# An antibody Fv against a Rhodospirillales monooxygenase

The target is an antibiotic biosynthesis monooxygenase from Rhodospirillales: MFVIVAEFLIKPEKIADFHKVIGKQAEASVAEEAGCLQFDVVQSEENPAAFILYEVYANAAAFDEDHITIPRFEKFLAEANTMVAEDPLVRRMTRIFANAE

The starting Fv, numbered sequentially along each chain: VH: DVQLQESGPSLVKPSQTLSLTCSVTGDSIIGKFWSWIRKFPGNRLEYMGFVLFGDITYYNPSLKSRISITRDTSKNQYYLDLNSVTTEDTATYYCANYPLDYWGQGTLVTVSA VL: DIVLTQSPATLSVTPGNSVSLSCRASQSVDNYLHWYQQKSHESPRLLIKYATTLESGIPSRFSGSGSGTDFTLSINSVETEDFGMYFCQQSDKGPKTFGGGTKLEIK

Co-folded model of the target and the binder:
């Protein structure tokens, strides 16, 4: 399983707006993209402006060739750009263990 | 208001790396897709790839083993490296944003011995 | 890859007449189809985005129609400044691709 971990720092006045935007992106990504298997969003308890996205894909191509090339992603990017306090960090990972659900 | 300008060599030898710079003014490169496109002799256009925030990149599968697109947000620039060029890579290279509404002027790169 | 087939390859027209340019996609691209003009020694210029939306600053004699696989760029009363190359481009799936172009030339 291919994993993206994205770290966002959001402008304090945009936190509520970001909740809405990222929630919509997360739900639609799993619902509409066969290769997007999981999309979790967590908010730091110590810093409410800090978010981590945990995204699980069937393979790297599901992210590199599908997720980031679709129109819904472009819309998300345009909205998120008005909300971020700095350039997000994005890490590429392999999930080496997961518990059965 | 947004302006893009390509820069780099106009002549590259076969087997070398073609390296181009796109300088962007009037907007920050962080918030948009920043693309490279090329036009071959005979008017065929090819979308090469993009870079965006978090250094997320997309590469046309036809070029994936040879292409690298990077950015430097402190200089508001992004870059194209195309490895192992041949004469078939002779083209006019454009930088552009997405949805391709702002284009640079284009730069002709000739690959010749 | 989605193949965009433009026809005709060359279209000769007398200024003042109207023309239609065709772009056909190998599979549906919904409305994610865009039209560009490129005159000699210039960069491509976006005319129509999302099949039908006229880009700001583009003359109203340009219009776009279609969805799915069949798209048309129409130019009402062609002016001498309209001669050049016209490309369609899709942004729906996979690598973004361009059509082979239609050359609009004076008859």
């Amino acid at each position: 399983m291919f994993v993206i971990v994205a770290e966002f720092l959001i402008k304090p006045e945009k936190i509520a707006d970001f909740h809405k935007v990222i929630g919509k992106q997360a739900e639609a990504s799993v619902a509409e993209e066969a290769g997007c298997l999981q999309f979790d969003v967590v908010q730091s308890e110590e810093n409410p402006a800090a978010f981590i996205l945990y995204e699980v894909y069937a393979n790297a191509a599901a992210f590199d060739e599908d997720h980031i090339t679709i129109p819904r992603f472009e819309k998300f990017l345009a909205e998120a750009n008005t909300m971020v306090a700095e350039d997000p960090l994005v890490r590429r990972m392999t999930r080496i263990f997961a518990n059965a659900e | 208001d947004v302006q893009l300008q390509e820069s780099g060599p106009s002549l590259v030898k076969p087997s070398q790396t073609l390296s181009l710079t796109c300088s962007v003014t009037g907007d920050s490169i962080i918030g948009k897709f920043w693309s490279w496109i090329r036009k071959f002799p005979g008017n065929r256009l090819e979308y090469m790839g993009f870079v965006l925030f978090g250094d997320i990149t997309y590469y046309n599968p036809s070029l994936k083993s040879r292409i690298s697109i990077t950015r430097d947000t402190s200089k508001n620039q992004y870059y194209l490296d195309l490895n192992s060029v041949t004469t078939e890579d002779t083209a006019t290279y454009y930088c552009a944003n997405y949805p391709l509404d702002y284009w640079g002027q284009g730069t002709l790169v000739t690959v010749s011995a | 890859d989605i193949v965009l087939t433009q026809s005709p390859a060359t279209l000769s027209v007398t200024p003042g007449n109207s023309v239609s340019l065709s772009c056909r996609a190998s599979q549906s691209v919904d409305n994610y189809l865009h039209w560009y003009q490129q005159k000699s020694h210039e960069s491509p210029r976006l005319l129509i985005k999302y099949a039908t939306t006229l880009e700001s600053g583009i003359p109203s004699r340009f219009s776009g129609s279609g969805s799915g696989t069949d798209f048309t760029l129409s130019i009402n009363s062609v002016e001498t400044e309209d001669f050049g190359m016209y490309f369609c481009q899709q942004s729906d799936k996979g690598p973004k691709t361009f059509g082979g172009g239609t050359k609009l030339e004076i008859k």

All structures and binding outcomes here are computed, and only experiments could confirm them.

## Heavy CDR2 and CDR3

Q: How does the starting design, our first template, fare with leucine in place of heavy Ile56 and phenylalanine in place of heavy Tyr98?

A: Predicted binding is about the same, so the template stays. Leu56 keeps target Phe63 and Val90 but gives up Ile68, while Phe98 rests against target Glu74 as tyrosine does.

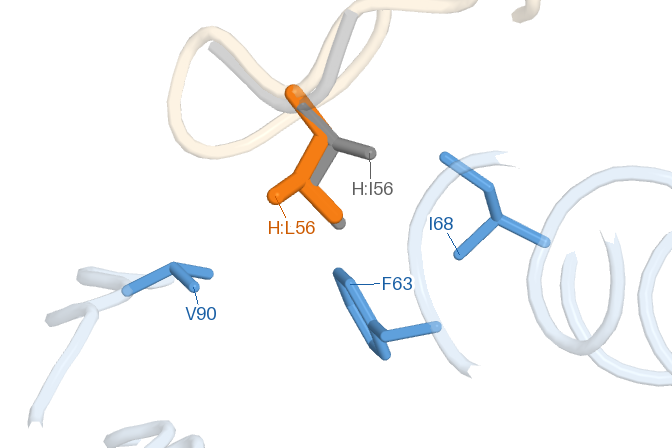
Leucine (orange) in place of heavy Ile56 (gray), with target Phe63, Ile68 and Val90 (blue). Dashes in these pictures mark polar contacts in a single prediction; the text counts only contacts that most of the models share.

Q: What about methionine in place of heavy Lys32, asparagine in place of heavy Gly54 and arginine in place of heavy Tyr98?

A: This variant is far inferior by the score. No reliable complex emerges, so contacts cannot identify the cause. Gly54 grazes target Asp87, Pro88 and Val90 in the template, and a larger residue may crowd them.

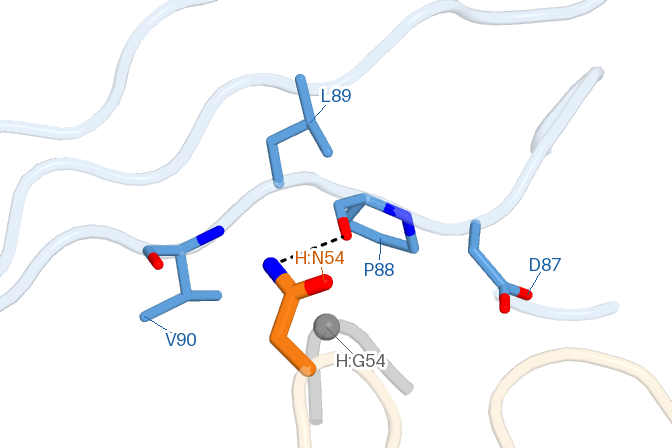
Asparagine in place of heavy Gly54, with target Asp87, Pro88, Leu89 and Val90.

Q: What follows from leucine in place of heavy Phe53, methionine in place of heavy Tyr98 and glutamine in place of light Tyr32?

A: Predicted binding is weaker. Leu53 retains target Leu77 and Pro88 but loses Phe8, Met98 only brushes target Glu74, and Gln32 still meets target Pro71. Removing three aromatic rings probably thins the packing, though their shares cannot be separated.

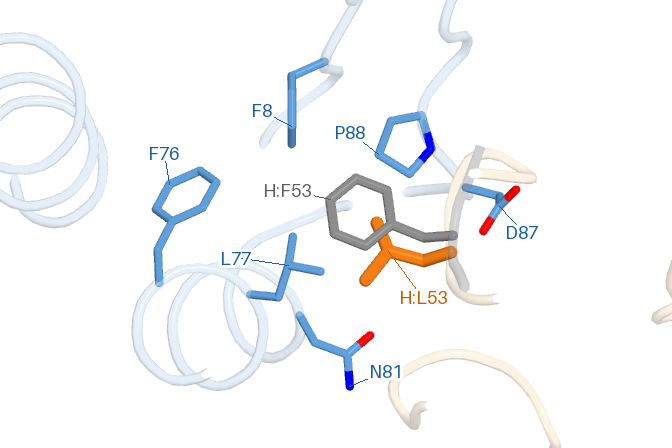
Leucine in place of heavy Phe53, with target Phe8, Leu77 and Pro88.

Q: What does phenylalanine in place of heavy Tyr98 do alone?

A: The score is essentially unchanged, and so is the template. Either ring lies against target Glu74, suggesting that the hydroxyl contributes little.

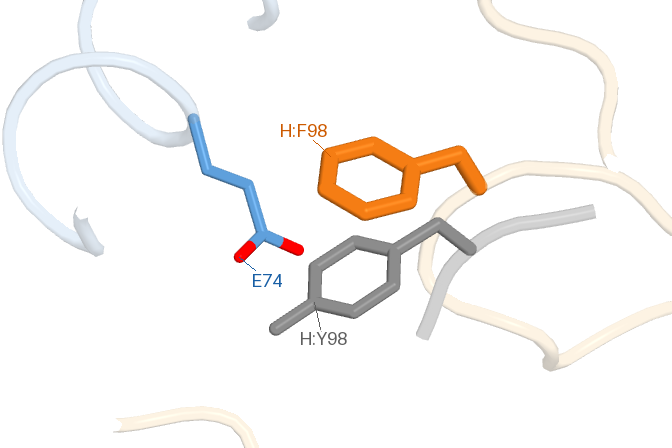
Phenylalanine in place of heavy Tyr98, with target Glu74.

## Heavy CDR2 and the light-chain loops

Q: How does a variant fare with arginine in place of heavy Lys32, glutamine in place of heavy Ile56 and lysine in place of light Gly94?

A: Predicted binding is much weaker. Arg32 skims target Leu77, and Gln56 trades target Ile68 for a hydrogen bond to Arg92. Lys94 bonds to the backbone of target Glu65 and forms a salt bridge with Asp66, while heavy Lys64 pairs with target Glu65. These gains do not explain the result, but placing polar glutamine against target Phe63 and Val90 may be costly.

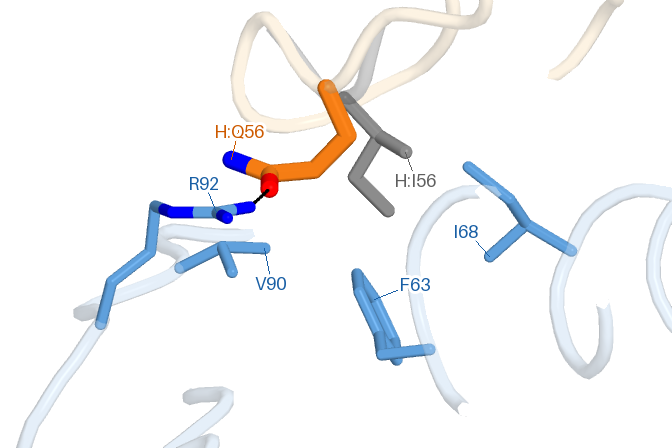
Glutamine in place of heavy Ile56, with target Phe63, Ile68, Val90 and Arg92.

Q: And with isoleucine in place of heavy Leu52 and leucine in place of heavy Gly54?

A: The variant is far inferior by the score and has no dependable binding pose. Branching nearer the backbone could disturb the fit of residue 52 against target Leu77, or Leu54 could crowd its neighbours.

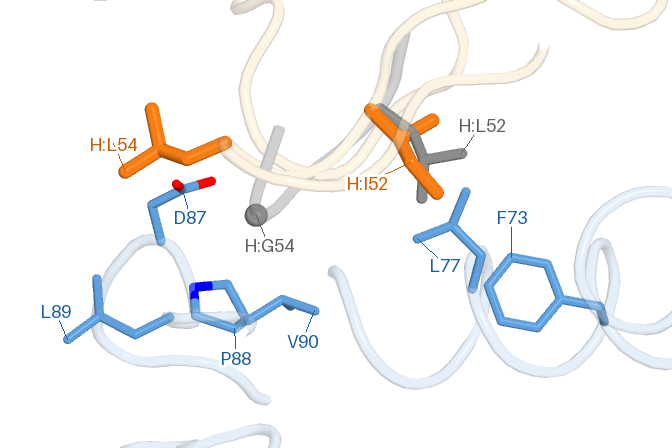
Isoleucine in place of heavy Leu52 and leucine in place of heavy Gly54, overlaid on the template's pose with target Leu77, Asp87, Pro88 and Val90.

Q: What comes of tyrosine in place of heavy Phe50, alanine in place of heavy Leu52 and methionine in place of light Gly94?

A: Predicted binding weakens. Tyr50 swaps packing on target Ile68 for a hydrogen bond to its backbone, and Met94 reaches target Thr69. However, Ala52 scarcely reaches target Leu77, heavy Phe33 loses target Phe73, and heavy Ile56 loses target Phe63. The lost hydrophobic packing plausibly outweighs the gains.

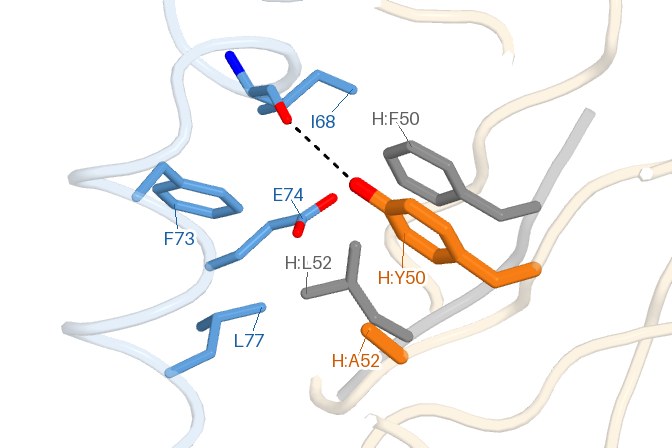
Tyrosine in place of heavy Phe50 and alanine in place of heavy Leu52, with target Ile68, Phe73 and Leu77.

Q: What about leucine in place of light Tyr32 and tryptophan in place of light Tyr50?

A: By the score this is far inferior, and its pose is uncertain. In the template, Tyr32 covers target Pro71, while Tyr50 makes no lasting contact. Rings often stack well on proline, so losing one may hurt, but the bulky tryptophan could also be responsible.

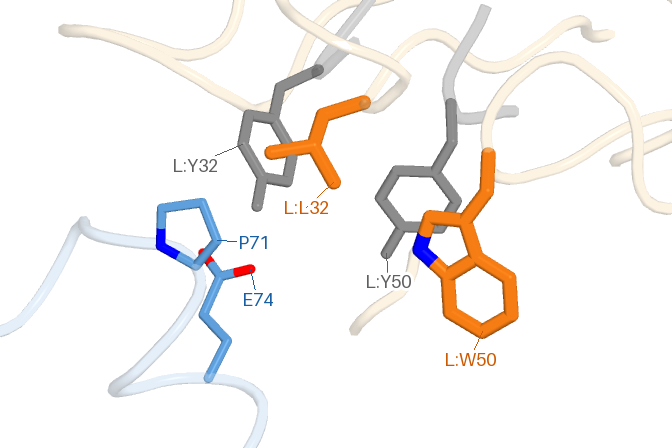
Leucine in place of light Tyr32 and tryptophan in place of light Tyr50, with target Pro71 and Glu74.

## Around target Phe73 and Leu77

Q: What happens with glycine in place of heavy Phe33, phenylalanine in place of heavy Tyr98 and leucine in place of light Asp92?

A: Predicted binding is stronger, and this variant becomes the template. Gly33 gives up target Phe73 and Leu77, but Phe98 now touches Leu77 as well as Glu74. Leu92 packs against target Pro71, which aspartate only grazes. Since Phe98 alone is neutral, the gain presumably needs the room left by Gly33, the nonpolar Leu92, or both.

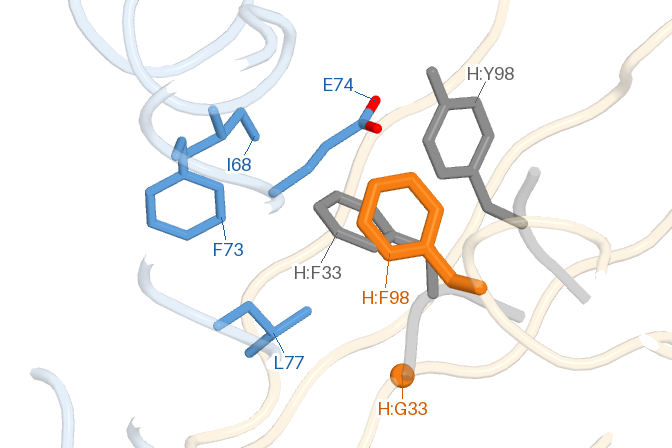
Glycine in place of heavy Phe33 and phenylalanine in place of heavy Tyr98, with target Phe73, Glu74 and Leu77.

Q: How do tyrosine in place of heavy Phe53 and alanine in place of heavy Gly54 compare?

A: They leave the score about level and are not kept. Tyr53 holds target Phe8, Leu77 and Pro88 and adds Phe73 and Val90. Ala54 preserves the backbone hydrogen bond to target Asp87 and touches Leu89 and Val90. These small additions seem tolerated, but extra contacts need not bring a benefit.

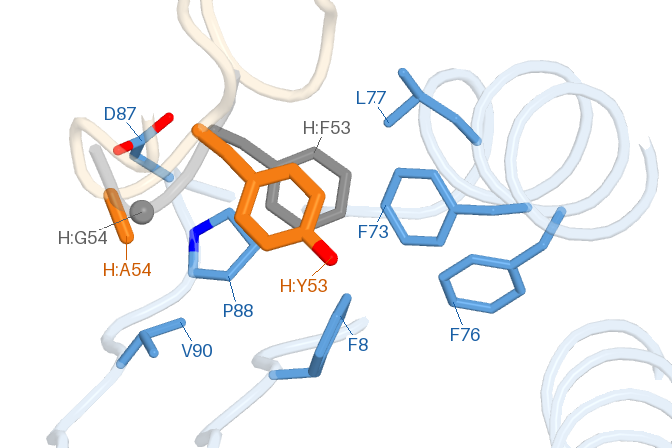
Tyrosine in place of heavy Phe53 and alanine in place of heavy Gly54, with target Phe8, Phe73, Leu77, Asp87, Pro88 and Val90.

Q: What about leucine in place of heavy Phe53, valine in place of heavy Thr57 and serine in place of heavy Tyr58?

A: Predicted binding is far weaker. Leu53 keeps target Phe8, Leu77 and Pro88, and Val57 remains marginal. Ser58 leaves target Thr69, touching Ile68 and bonding to the backbone of Asp64. The contacts reveal little, though two smaller side chains may cover less surface than the rings.

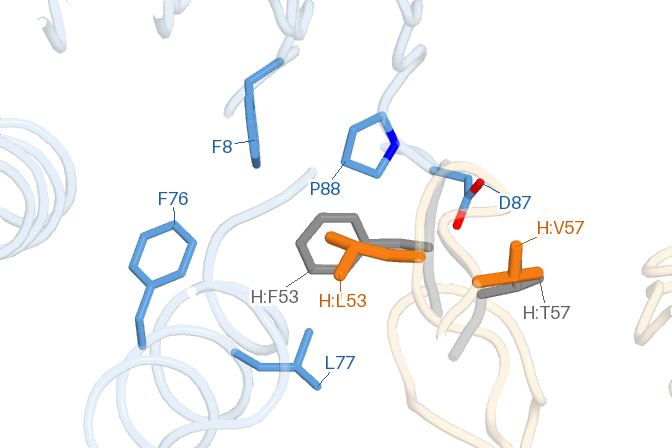
Leucine in place of heavy Phe53 and valine in place of heavy Thr57, with target Phe8, Leu77 and Pro88.

Q: And isoleucine in place of both heavy Leu52 and heavy Phe53, with asparagine in place of light Gly94?

A: The variant is far inferior by the score. Both isoleucines keep their predecessors' target partners, and Asn94 gains target Thr69, so contacts do not account for the drop. Side-chain shape may matter here beyond hydrophobicity.

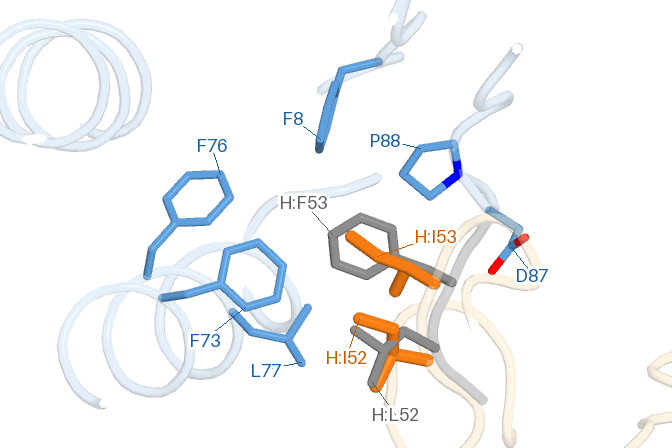
Isoleucine in place of heavy Leu52 and heavy Phe53, with target Phe8, Phe73, Leu77 and Pro88.

Q: What results from serine in place of heavy Gly31 and tyrosine in place of heavy Ile56?

A: Predicted binding is weaker. Residue 31 loses its backbone hydrogen bond to target Asp87, and heavy Ile30 shifts from Asp87 to target Asn81. Tyr56 exchanges target Ile68 for Phe73 and Leu77, while heavy Leu52 loses target Phe73. Either substitution could be displacing the loops.

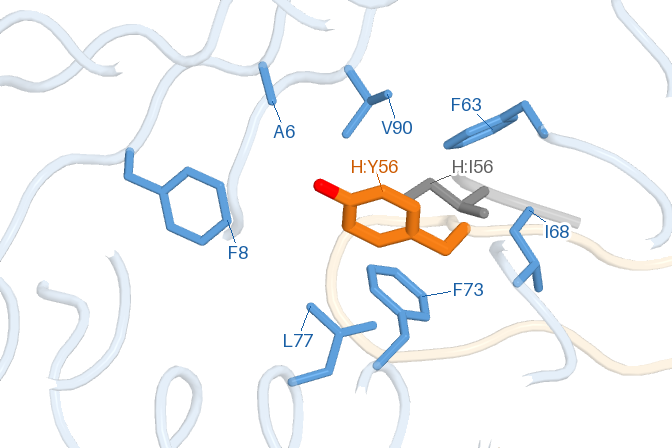
Tyrosine in place of heavy Ile56, with target Phe63, Ile68, Phe73, Leu77 and Val90.

## Around target Phe63, Val90 and Glu74

Q: How does the template respond to leucine in place of heavy Ile56 and alanine in place of light Gly94?

A: This variant is superior by the score and becomes the template. Leu56 again holds target Phe63 and Val90 without Ile68. Alanine's methyl group settles against target Thr69, which glycine hardly reaches. The earlier neutral variant containing Leu56 points toward Ala94, but neither substitution is tested alone.

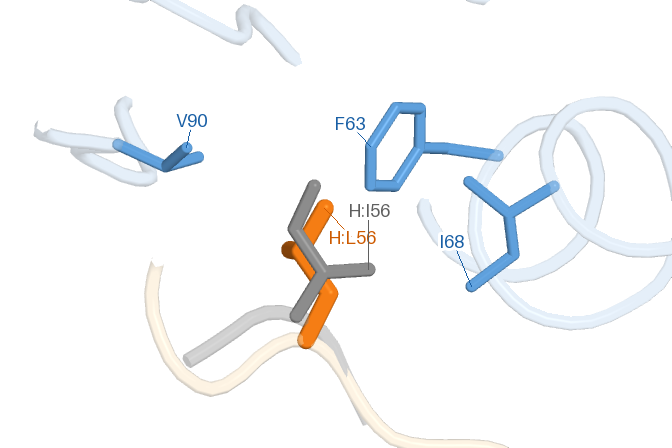
Leucine in place of heavy Ile56, with target Phe63, Ile68 and Val90.

Q: What about serine in place of both heavy Gly33 and heavy Leu56, with tryptophan in place of heavy Gly54?

A: Predicted binding falls sharply. Ser33, like glycine, just grazes target Leu77. Trp54 reaches target Phe73, Leu77, Pro88 and Val90 but forfeits the backbone bond to Asp87, and heavy Phe53 loses target Phe8. Ser56 scarcely meets target Phe63 and Val90. Crowding at 54 and lost packing at 56 are both plausible causes.

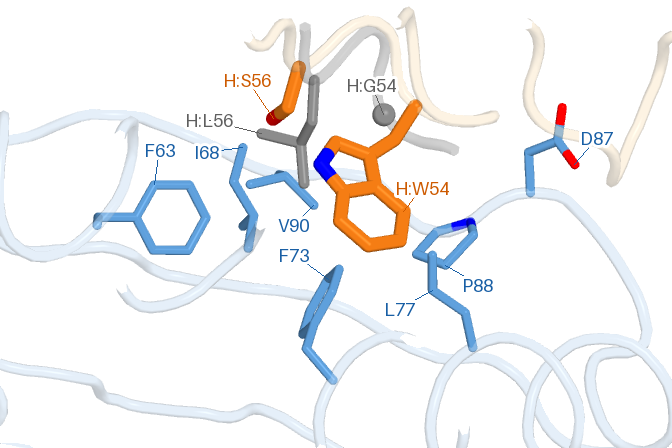
Tryptophan in place of heavy Gly54 and serine in place of heavy Leu56, with target Phe63, Phe73, Leu77, Asp87, Pro88 and Val90.

Q: What does serine in place of heavy Pro99 do?

A: It strengthens predicted binding and joins the template. Proline merely rests against target Glu74, whereas serine forms a hydrogen bond with it, as suits an acidic partner. Heavy Phe98 also gains target Phe73, and heavy Leu52 gains target Ile68, so the loops may be seating more closely.

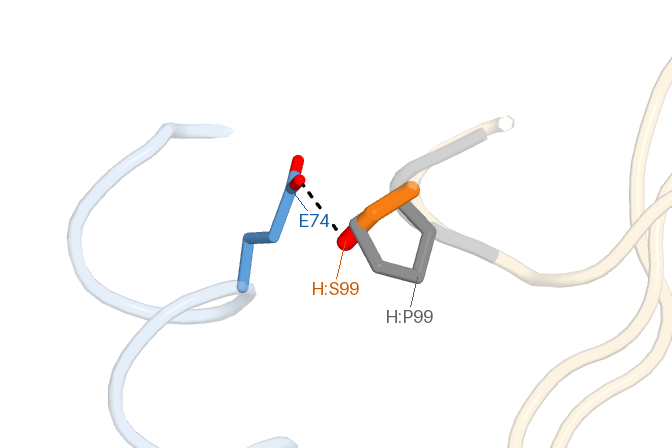
Serine in place of heavy Pro99, with target Glu74.

Q: And phenylalanine in place of heavy Leu56?

A: It is inferior by the score and is not kept. The ring adds target Ile4 to Phe63 and Val90, but heavy Gly54 loses its backbone bond to target Asp87. The extra bulk probably nudges the loop out of position.

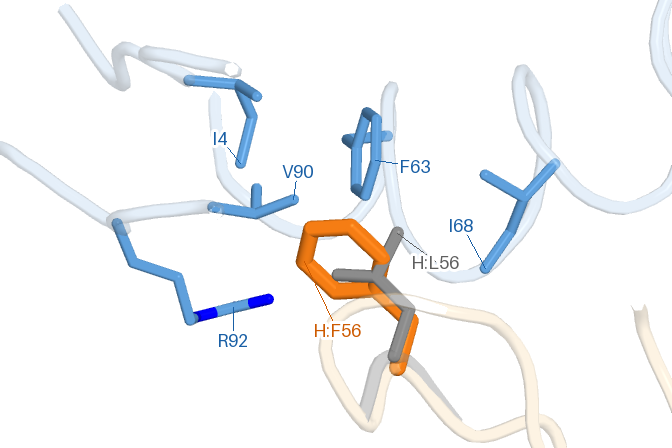
Phenylalanine in place of heavy Leu56, with target Ile4, Phe63 and Val90.

## The whole interface

The best design carries heavy Gly33, Leu56, Phe98 and Ser99 with light Leu92 and Ala94. Its interface is modelled with confidence, and its predicted binding is far stronger than at the start.

Its sequences are: VH: DVQLQESGPSLVKPSQTLSLTCSVTGDSIIGKGWSWIRKFPGNRLEYMGFVLFGDLTYYNPSLKSRISITRDTSKNQYYLDLNSVTTEDTATYYCANFSLDYWGQGTLVTVSA VL: DIVLTQSPATLSVTPGNSVSLSCRASQSVDNYLHWYQQKSHESPRLLIKYATTLESGIPSRFSGSGSGTDFTLSINSVETEDFGMYFCQQSLKAPKTFGGGTKLEIK

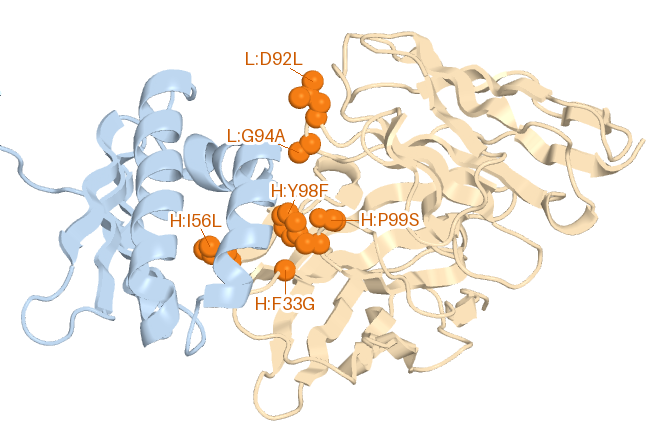
The final complex, with the target pale blue, the binder pale orange and the substituted side chains as orange spheres.

The predictions favor hydrophobic cover for target Phe8, Phe63, Ile68, Phe73, Leu77, Pro88 and Val90. That means an aromatic ring at heavy 53, leucine at heavy 52, a medium aliphatic residue at heavy 56, and phenylalanine at heavy 50 and 98, with glycine at heavy 33. Light Tyr32 and Leu92 cover target Pro71, while heavy Tyr58 and the small light Ala94 meet target Thr69.

Two target acids supply the polar anchors. Asp87 takes backbone hydrogen bonds from heavy Gly31 and Gly54 and a salt bridge from heavy Arg71. Glu74 takes a hydrogen bond from heavy Ser99 and a salt bridge from light Lys96.

The predictions disfavor residues larger than alanine at heavy 54, aliphatic replacements at heavy 53, aromatic or polar residues at heavy 56, and trading hydrophobic packing for new polar contacts. Of these warnings, only the one against phenylalanine at heavy 56 rests on a single substitution; the others are inferred from combinations.